Interviewer: This site on MobA, a molybdopterin-guanine dinucleotide biosynthesis protein from Corynebacterium doosanense, mixes greasy side chains with arginines and acids on a mostly helical surface. A binder has to cover the grease without leaving charges stranded away from water.

The target is: MATDDPREMETAHQWLTSVAREFDLDEQLVRRLAGPLLGLTREVAHGRSRPAAPLTAFLVGLAAEGRGETDQVVRDVEKRIDALLDRIAESDNP

The starting minibinder, 94 residues long, is: SREAKLQSDFTELVSESKGHLQKGADRLADPDVDEDDLAIVQFQVWLLIYAFKKAYEESPGNGARQRKADEMIAISTKAFYALQARYEAIKAAQ

A model of the two together, with the target as the first chain:
Amino acid sequence: MATDDPREMETAHQWLTSVAREFDLDEQLVRRLAGPLLGLTREVAHGRSRPAAPLTAFLVGLAAEGRGETDQVVRDVEKRIDALLDRIAESDNP
Amino acid sequence: SREAKLQSDFTELVSESKGHLQKGADRLADPDVDEDDLAIVQFQVWLLIYAFKKAYEESPGNGARQRKADEMIAISTKAFYALQARYEAIKAAQ
Repeated sequence: MATDDPREMETAHQWLTSVAREFDLDEQLVRRLAGPLLGLTREVAHGRSRPAAPLTAFLVGLAAEGRGETDQVVRDVEKRIDALLDRIAESDNP
Repeated sequence: SREAKLQSDFTELVSESKGHLQKGADRLADPDVDEDDLAIVQFQVWLLIYAFKKAYEESPGNGARQRKADEMIAISTKAFYALQARYEAIKAAQ
């Protein structure tokens, strides 16, 4: 059987879930924001700076509004990510 | 209520899954796909599979939701392994 690496994905999910629980955050954030944030950090690392990538994701999380309302915080984070991706694309296409 | 939230969350999960599955299909069709992009989408699909399994387990007495969850698990699992096969083909060509 072709082996995906379920231990790596399962390990990442278990870790992120435990972090969310520790800080009393809705676990849906892990599923709903993993892709957008990973995509953002990839674009920052490739198009700007690898050390800036995790710090950019942190700043997005710090700036996010809608605390206590999962749907609102997800939409706000996605909006901020889209704005940053647009800014990156503008710099690459003068 | 708990049931109303479960149903609302499930409806959102189904809606979210369509975007992720489409992104997976787009990546599979892209002859120049980046390994990092494949890995990100595959993780998103993994998270969908996990969430649908959880939704199934949380739905005793709701056969419609269980049947839809099973359908989505089958679709998402097929997508997961297609993405894995594409990733392995890229690695083998290196």

What kind of evidence do we have?

Designer: Every structure and binding outcome here is predicted by a model, and none is measured in an assay. Each round is compared with the working design, the strongest predicted binder up to that point.

Interviewer: Should E12L and W46Y go into the binder?

Designer: Yes, together they are predicted to boost binding, and both enter the working design. On helix 1, E12 gives up a salt bridge with target R32 for a leucine that only grazes that area. On helix 2, the smaller Y46 ring covers target M9, E10 and H13, as tryptophan does. The contacts don't explain the gain, and neither edit can take sole credit.

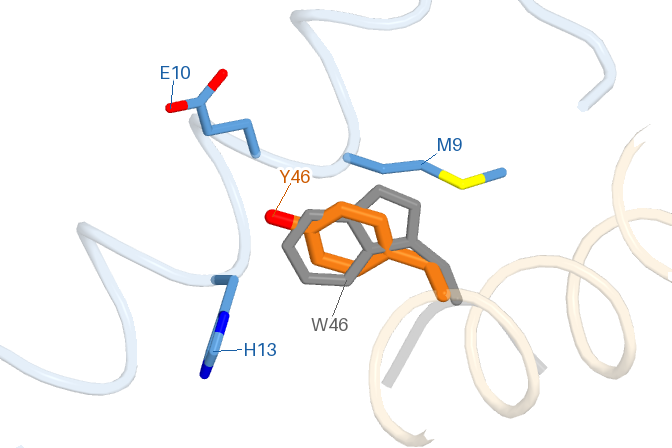
W46Y beside target M9, E10 and H13, with the old side chain gray, the new one orange and target residues blue. The close-ups each come from a single predicted structure, whose polar contacts are dashed; the text goes by what most predictions agree on, which may be fewer bonds.

Interviewer: Is binding lower or higher after I40Q and Q84W?

Designer: Far lower in the prediction, so neither stays. Beforehand, I40 on helix 2 rests against target L38, and Q84 on helix 3 brushes target T3. Afterwards the binder cannot be placed reliably. A polar amide may suit that leucine poorly, though the bulky tryptophan could also be responsible.

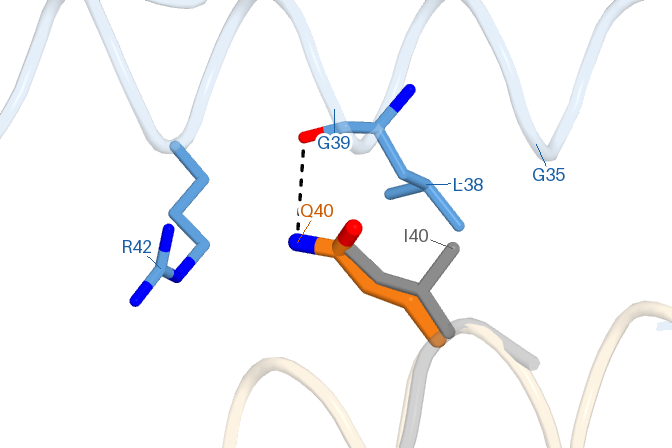
I40Q near target G35, L38, G39 and R42.

Interviewer: So if I introduce D36E and Y87R, does binding go down?

Designer: No, predicted binding goes up, and both carry forward. On helix 2, D36 lies against target R42; the longer glutamate adds a salt bridge there and a hydrogen bond to target H46. On helix 3, position 87 trades packing against target A2 for a salt bridge with target D4, which binder K91 now pairs with too. Better charge pairing plausibly helps, although binder E35 also comes near that acid.

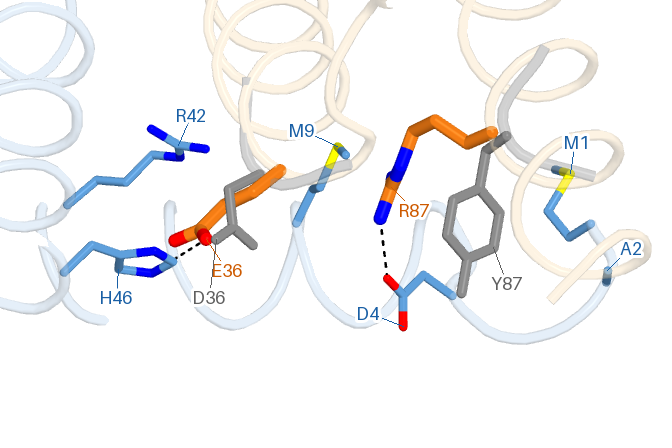
Y87R and D36E with target residues including A2, D4, R42 and H46.

Interviewer: Does Y50Q leave affinity intact?

Designer: Yes, predicted affinity is intact, and the working design stays as it is. Tyrosine and glutamine both reach from helix 2 to lie against target H13, so the ring seems dispensable. The bridge from binder K91 to target D4 disappears at no evident cost.

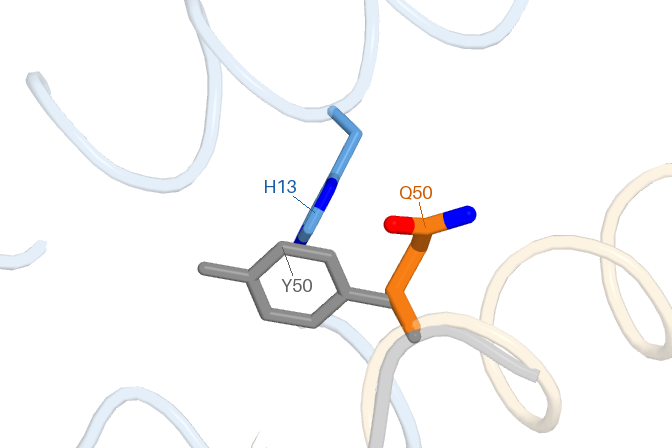
Y50Q next to target H13.

Interviewer: Any binding penalty from F43W?

Designer: Yes, a predicted penalty, so F43 remains. From helix 2 it nestles among target M9, A12, A34 and L38, a nonpolar cluster. Tryptophan keeps those contacts and also reaches target L16. Touching more is no advantage here, perhaps because the larger ring and its polar NH fit less comfortably.

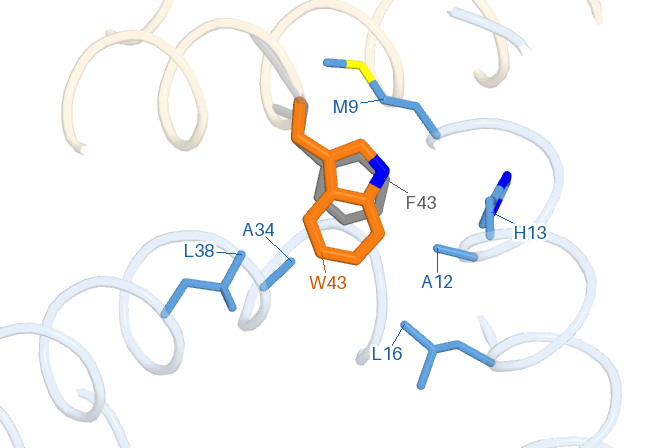
F43W among target M9, A12, H13, L16, A34 and L38.

Interviewer: True or false: A39S with Y50Q makes a weaker binder.

Designer: False; computed binding barely shifts, and the pair is left out. A39 on helix 2 just skims target M9, and serine adds only glancing contact with target M1, A2 and T3. Q50 again takes over tyrosine's contact with target H13.

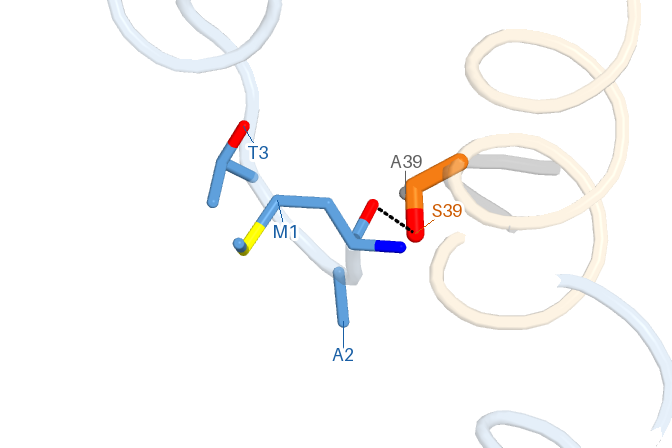
A39S near target M1, A2 and T3.

Interviewer: Should L12F be included to mature affinity?

Designer: It's optional, since predicted binding seems unaffected, and L12 stays. In the working design the leucine now leans on target R32, and phenylalanine does the same. The ring apparently offers nothing extra.

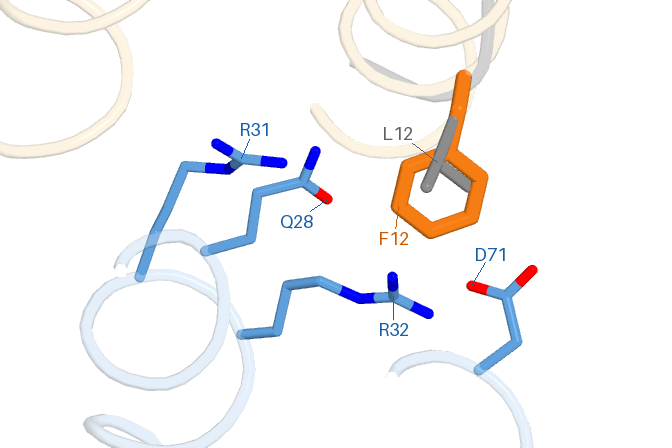
L12F with target Q28, R31, R32 and D71.

Interviewer: Lower or higher after L13E and Y46G?

Designer: Predicted binding is far lower, with no dependable bound arrangement, and both are dropped. L13 on helix 1 normally lies along target R31, while Y46 covers target M9, E10 and H13. Glycine removes that cover and can loosen a helix, and glutamate puts a charge into a packed spot. This round cannot separate their effects.

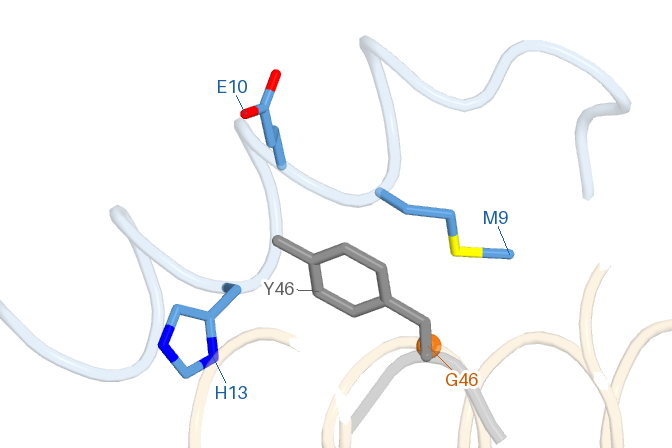
Y46G opposite target M9, E10 and H13.

Interviewer: If I introduce E16Q and E88I, does binding go down?

Designer: Yes, it drops in the prediction, so neither is kept. E16 on helix 1 packs against target R31 and forms a salt bridge with it, whereas neutral glutamine offers only a hydrogen bond. Position 88 on helix 3 goes from no consistent contact to grazing target D4. The lost charge pair is a plausible cause, but it isn't isolated.

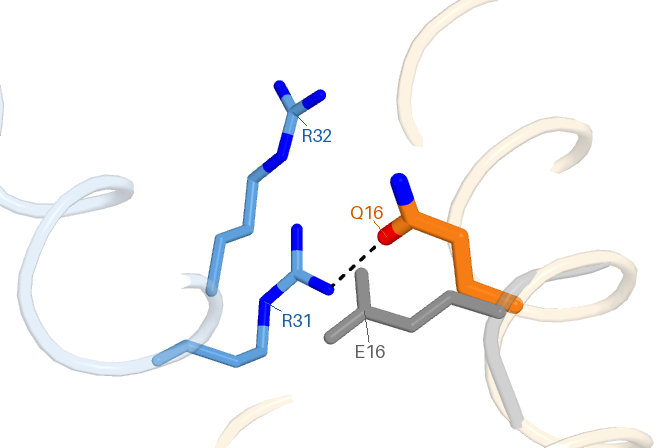
E16Q beside target R31 and R32.

Interviewer: Is affinity intact after D9L?

Designer: No, predicted affinity falls sharply, and D9 stays. This helix 1 aspartate hydrogen-bonds to target Q28. A leucine side chain cannot, and the model finds no convincing placement for the variant. The position seems to need polar chemistry.

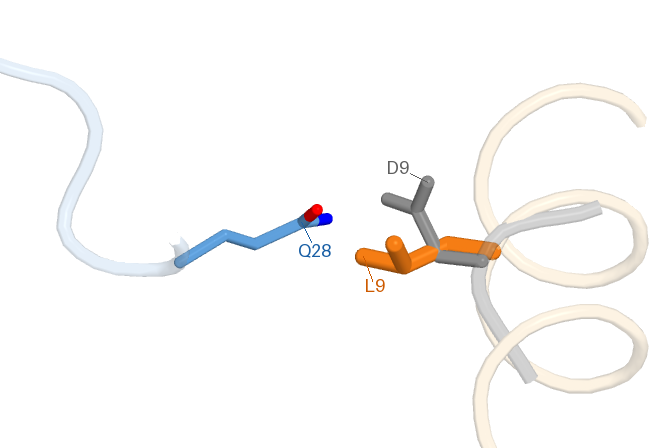
D9L near target Q28, with the variant laid onto the earlier design's pose.

Interviewer: Any penalty from L13N?

Designer: None; it's a predicted bonus, and N13 joins the working design. Asparagine preserves leucine's packing against target R31 and adds hydrogen bonds to target Q28 and R31, which probably suits these polar neighbours better. Nearby, binder K5 gains a salt bridge with target D26. Binder D9 moves close to that acid and swaps its hydrogen bond with target Q28 for packing.

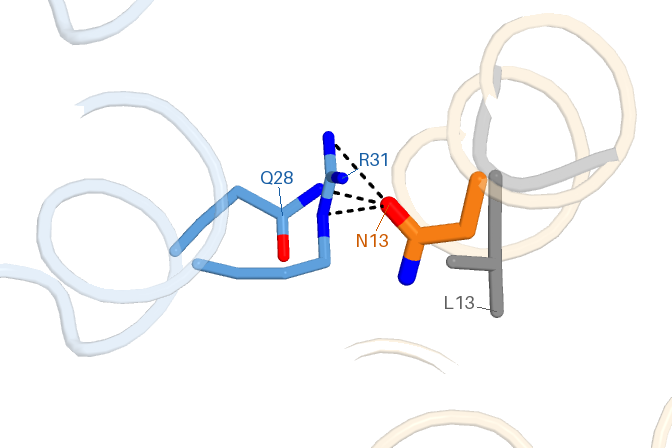
L13N beside target Q28 and R31.

Interviewer: True or false: N13L with A39W weakens binding.

Designer: False; modelled binding hardly moves, and the working design is unchanged. Restoring leucine removes the N13 hydrogen bonds, and binder K5 loses its bridge. Meanwhile W39 replaces alanine's faint contacts with packing against target E8 and M9, plus a hydrogen bond to that glutamate. One edit may be offsetting the other.

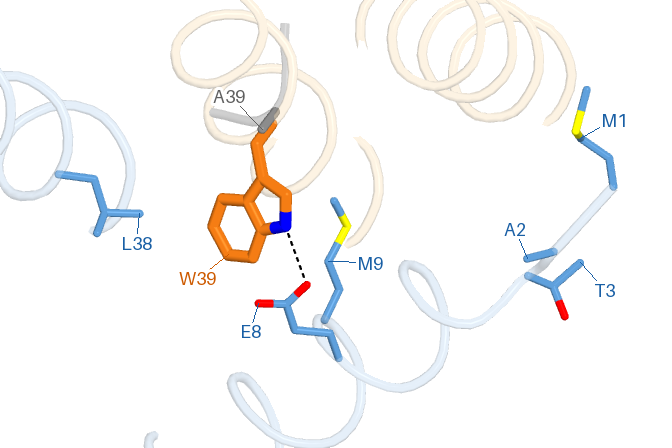
A39W with target M1, A2, T3, E8, M9 and L38.

Interviewer: Should Y50Q go in, now that the binder carries N13?

Designer: Yes, here it is predicted to boost binding, and it is kept. Glutamine sits against target H13 just as tyrosine does, so the contacts don't explain the gain. The same edit is neutral alongside L13, which suggests its value depends on the rest of the binder.

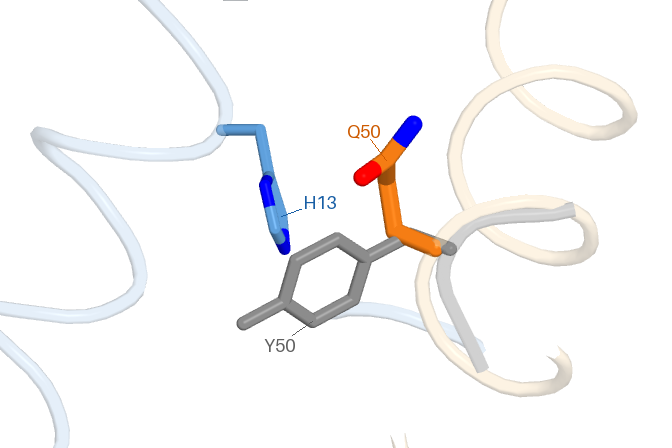
Y50Q alongside target H13.

Interviewer: Is binding lower or higher after N13G?

Designer: Much lower, as computed, so N13 stays. Glycine loses the hydrogen bonds to target Q28 and R31 and scarcely reaches the arginine, and the bridge from binder K5 to target D26 goes too. It lacks even the packing that leucine supplies, and it may destabilize helix 1.

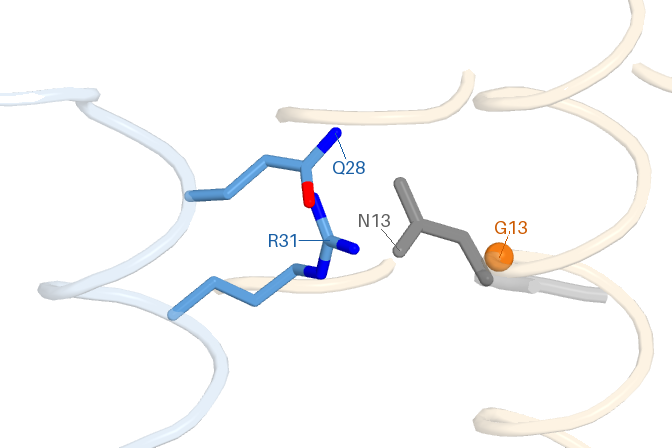
N13G facing target Q28 and R31.

Interviewer: So with L48M and R87M, does binding go down?

Designer: Yes, predicted binding drops steeply, and neither carries forward. L48 on helix 2 touches target R31, while methionine there makes no lasting contact. M87 still lies against target D4 but loses arginine's salt bridge to it and its hydrogen bond to the backbone of target T3. Binder K5 also loses its bridge. Either edit could contribute.

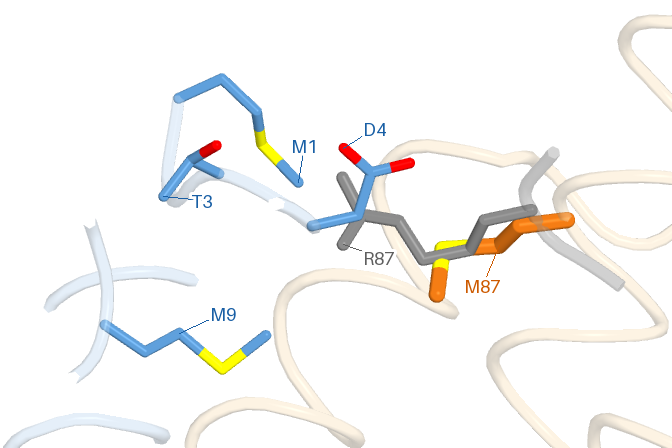
R87M near target M1, T3, D4 and M9.

Interviewer: Does D9S leave affinity intact?

Designer: No, computed affinity is far lower, so D9 remains. Serine hydrogen-bonds to target Q28 and removes a like charge near target D26, so its own contacts don't explain the loss. However, binder K5 loses its bridge to target D26, and binder N13 stops packing against target R31. Aspartate may support that wider arrangement; polarity alone seems insufficient.

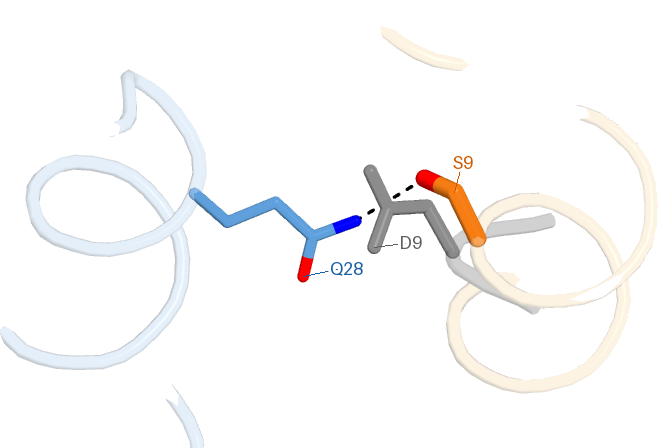
D9S next to target Q28.

Interviewer: Any binding penalty from Y46P?

Designer: Yes, a large predicted one, and Y46 stays. The ring covering target M9, E10 and H13 is gone, and no trustworthy complex emerges. Proline also lacks the backbone NH that a helix relies on, so it probably distorts helix 2.

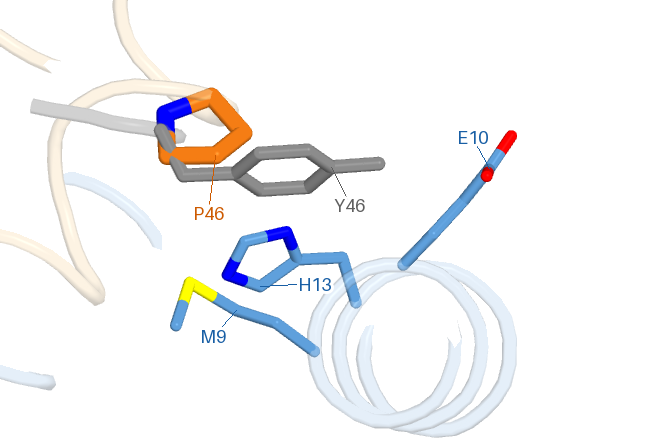
Y46P opposite target M9, E10 and H13.

Interviewer: True or false: F43Y with L48M makes a weaker binder.

Designer: True, it is predicted to be much weaker, and both are left out. Y43 keeps target M9, A34 and L38 but exchanges A12 for T3. This time M48 retains leucine's contact with target R31, while binder K5 again loses its bridge. A hydroxyl may be unwelcome in the nonpolar cluster, but L48M appears in both this steep loss and an earlier one, so it cannot be cleared.

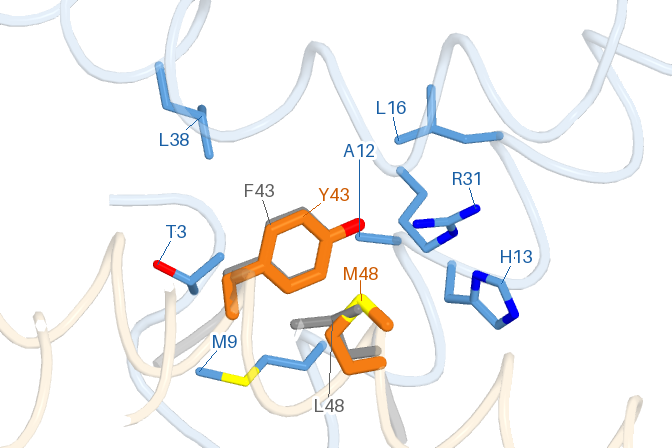
F43Y and L48M with target residues including T3, M9, A12, R31 and L38.

Interviewer: Which design comes out best overall?

Designer: The one carrying E12L, L13N, D36E, W46Y, Y50Q and Y87R. It is predicted to bind far better than the start, with a confidently modelled interface.

Its sequence is: SREAKLQSDFTLNVSESKGHLQKGADRLADPDVDEEDLAIVQFQVYLLIQAFKKAYEESPGNGARQRKADEMIAISTKAFYALQARREAIKAAQ

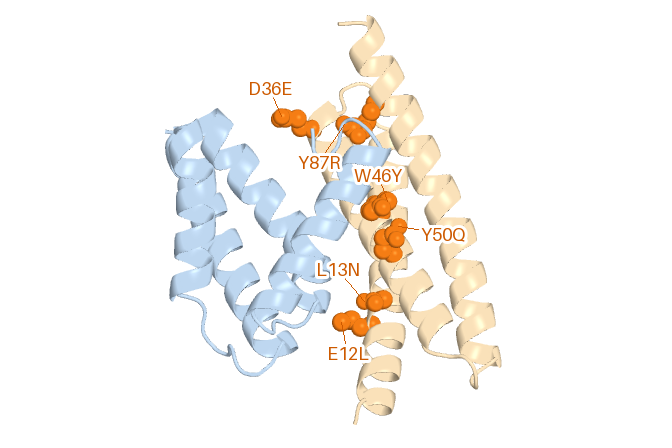
The whole final complex, with the target pale blue, the binder pale orange and side chains that differ from the start as orange spheres.

Interviewer: What does this target want from a binder?

Designer: The predictions favor a largely nonpolar centre on helix 2: F43 among target M9, A12, A34 and L38, I40 against target L38, and a ring such as Y46 over target M9, E10 and H13.

Around it they favor matched polar groups. Asparagine at binder position 13, bonding to target Q28 and R31, and aspartate at 9 have support from single edits, as does glutamine at 50 once N13 is present. Paired edits point, less firmly, to glutamate at 16 for target R31, glutamate at 36 for target R42 and H46, and arginine at 87 for target D4. Binder positions 12 and 39 appear more tolerant.

The predictions argue against enlarging F43, putting glycine at 13 or proline at 46, and replacing D9 with leucine or serine. With less certainty, they also disfavor glycine at 46, glutamine at 40, methionine at 48, and removing the charges at 16 and 87.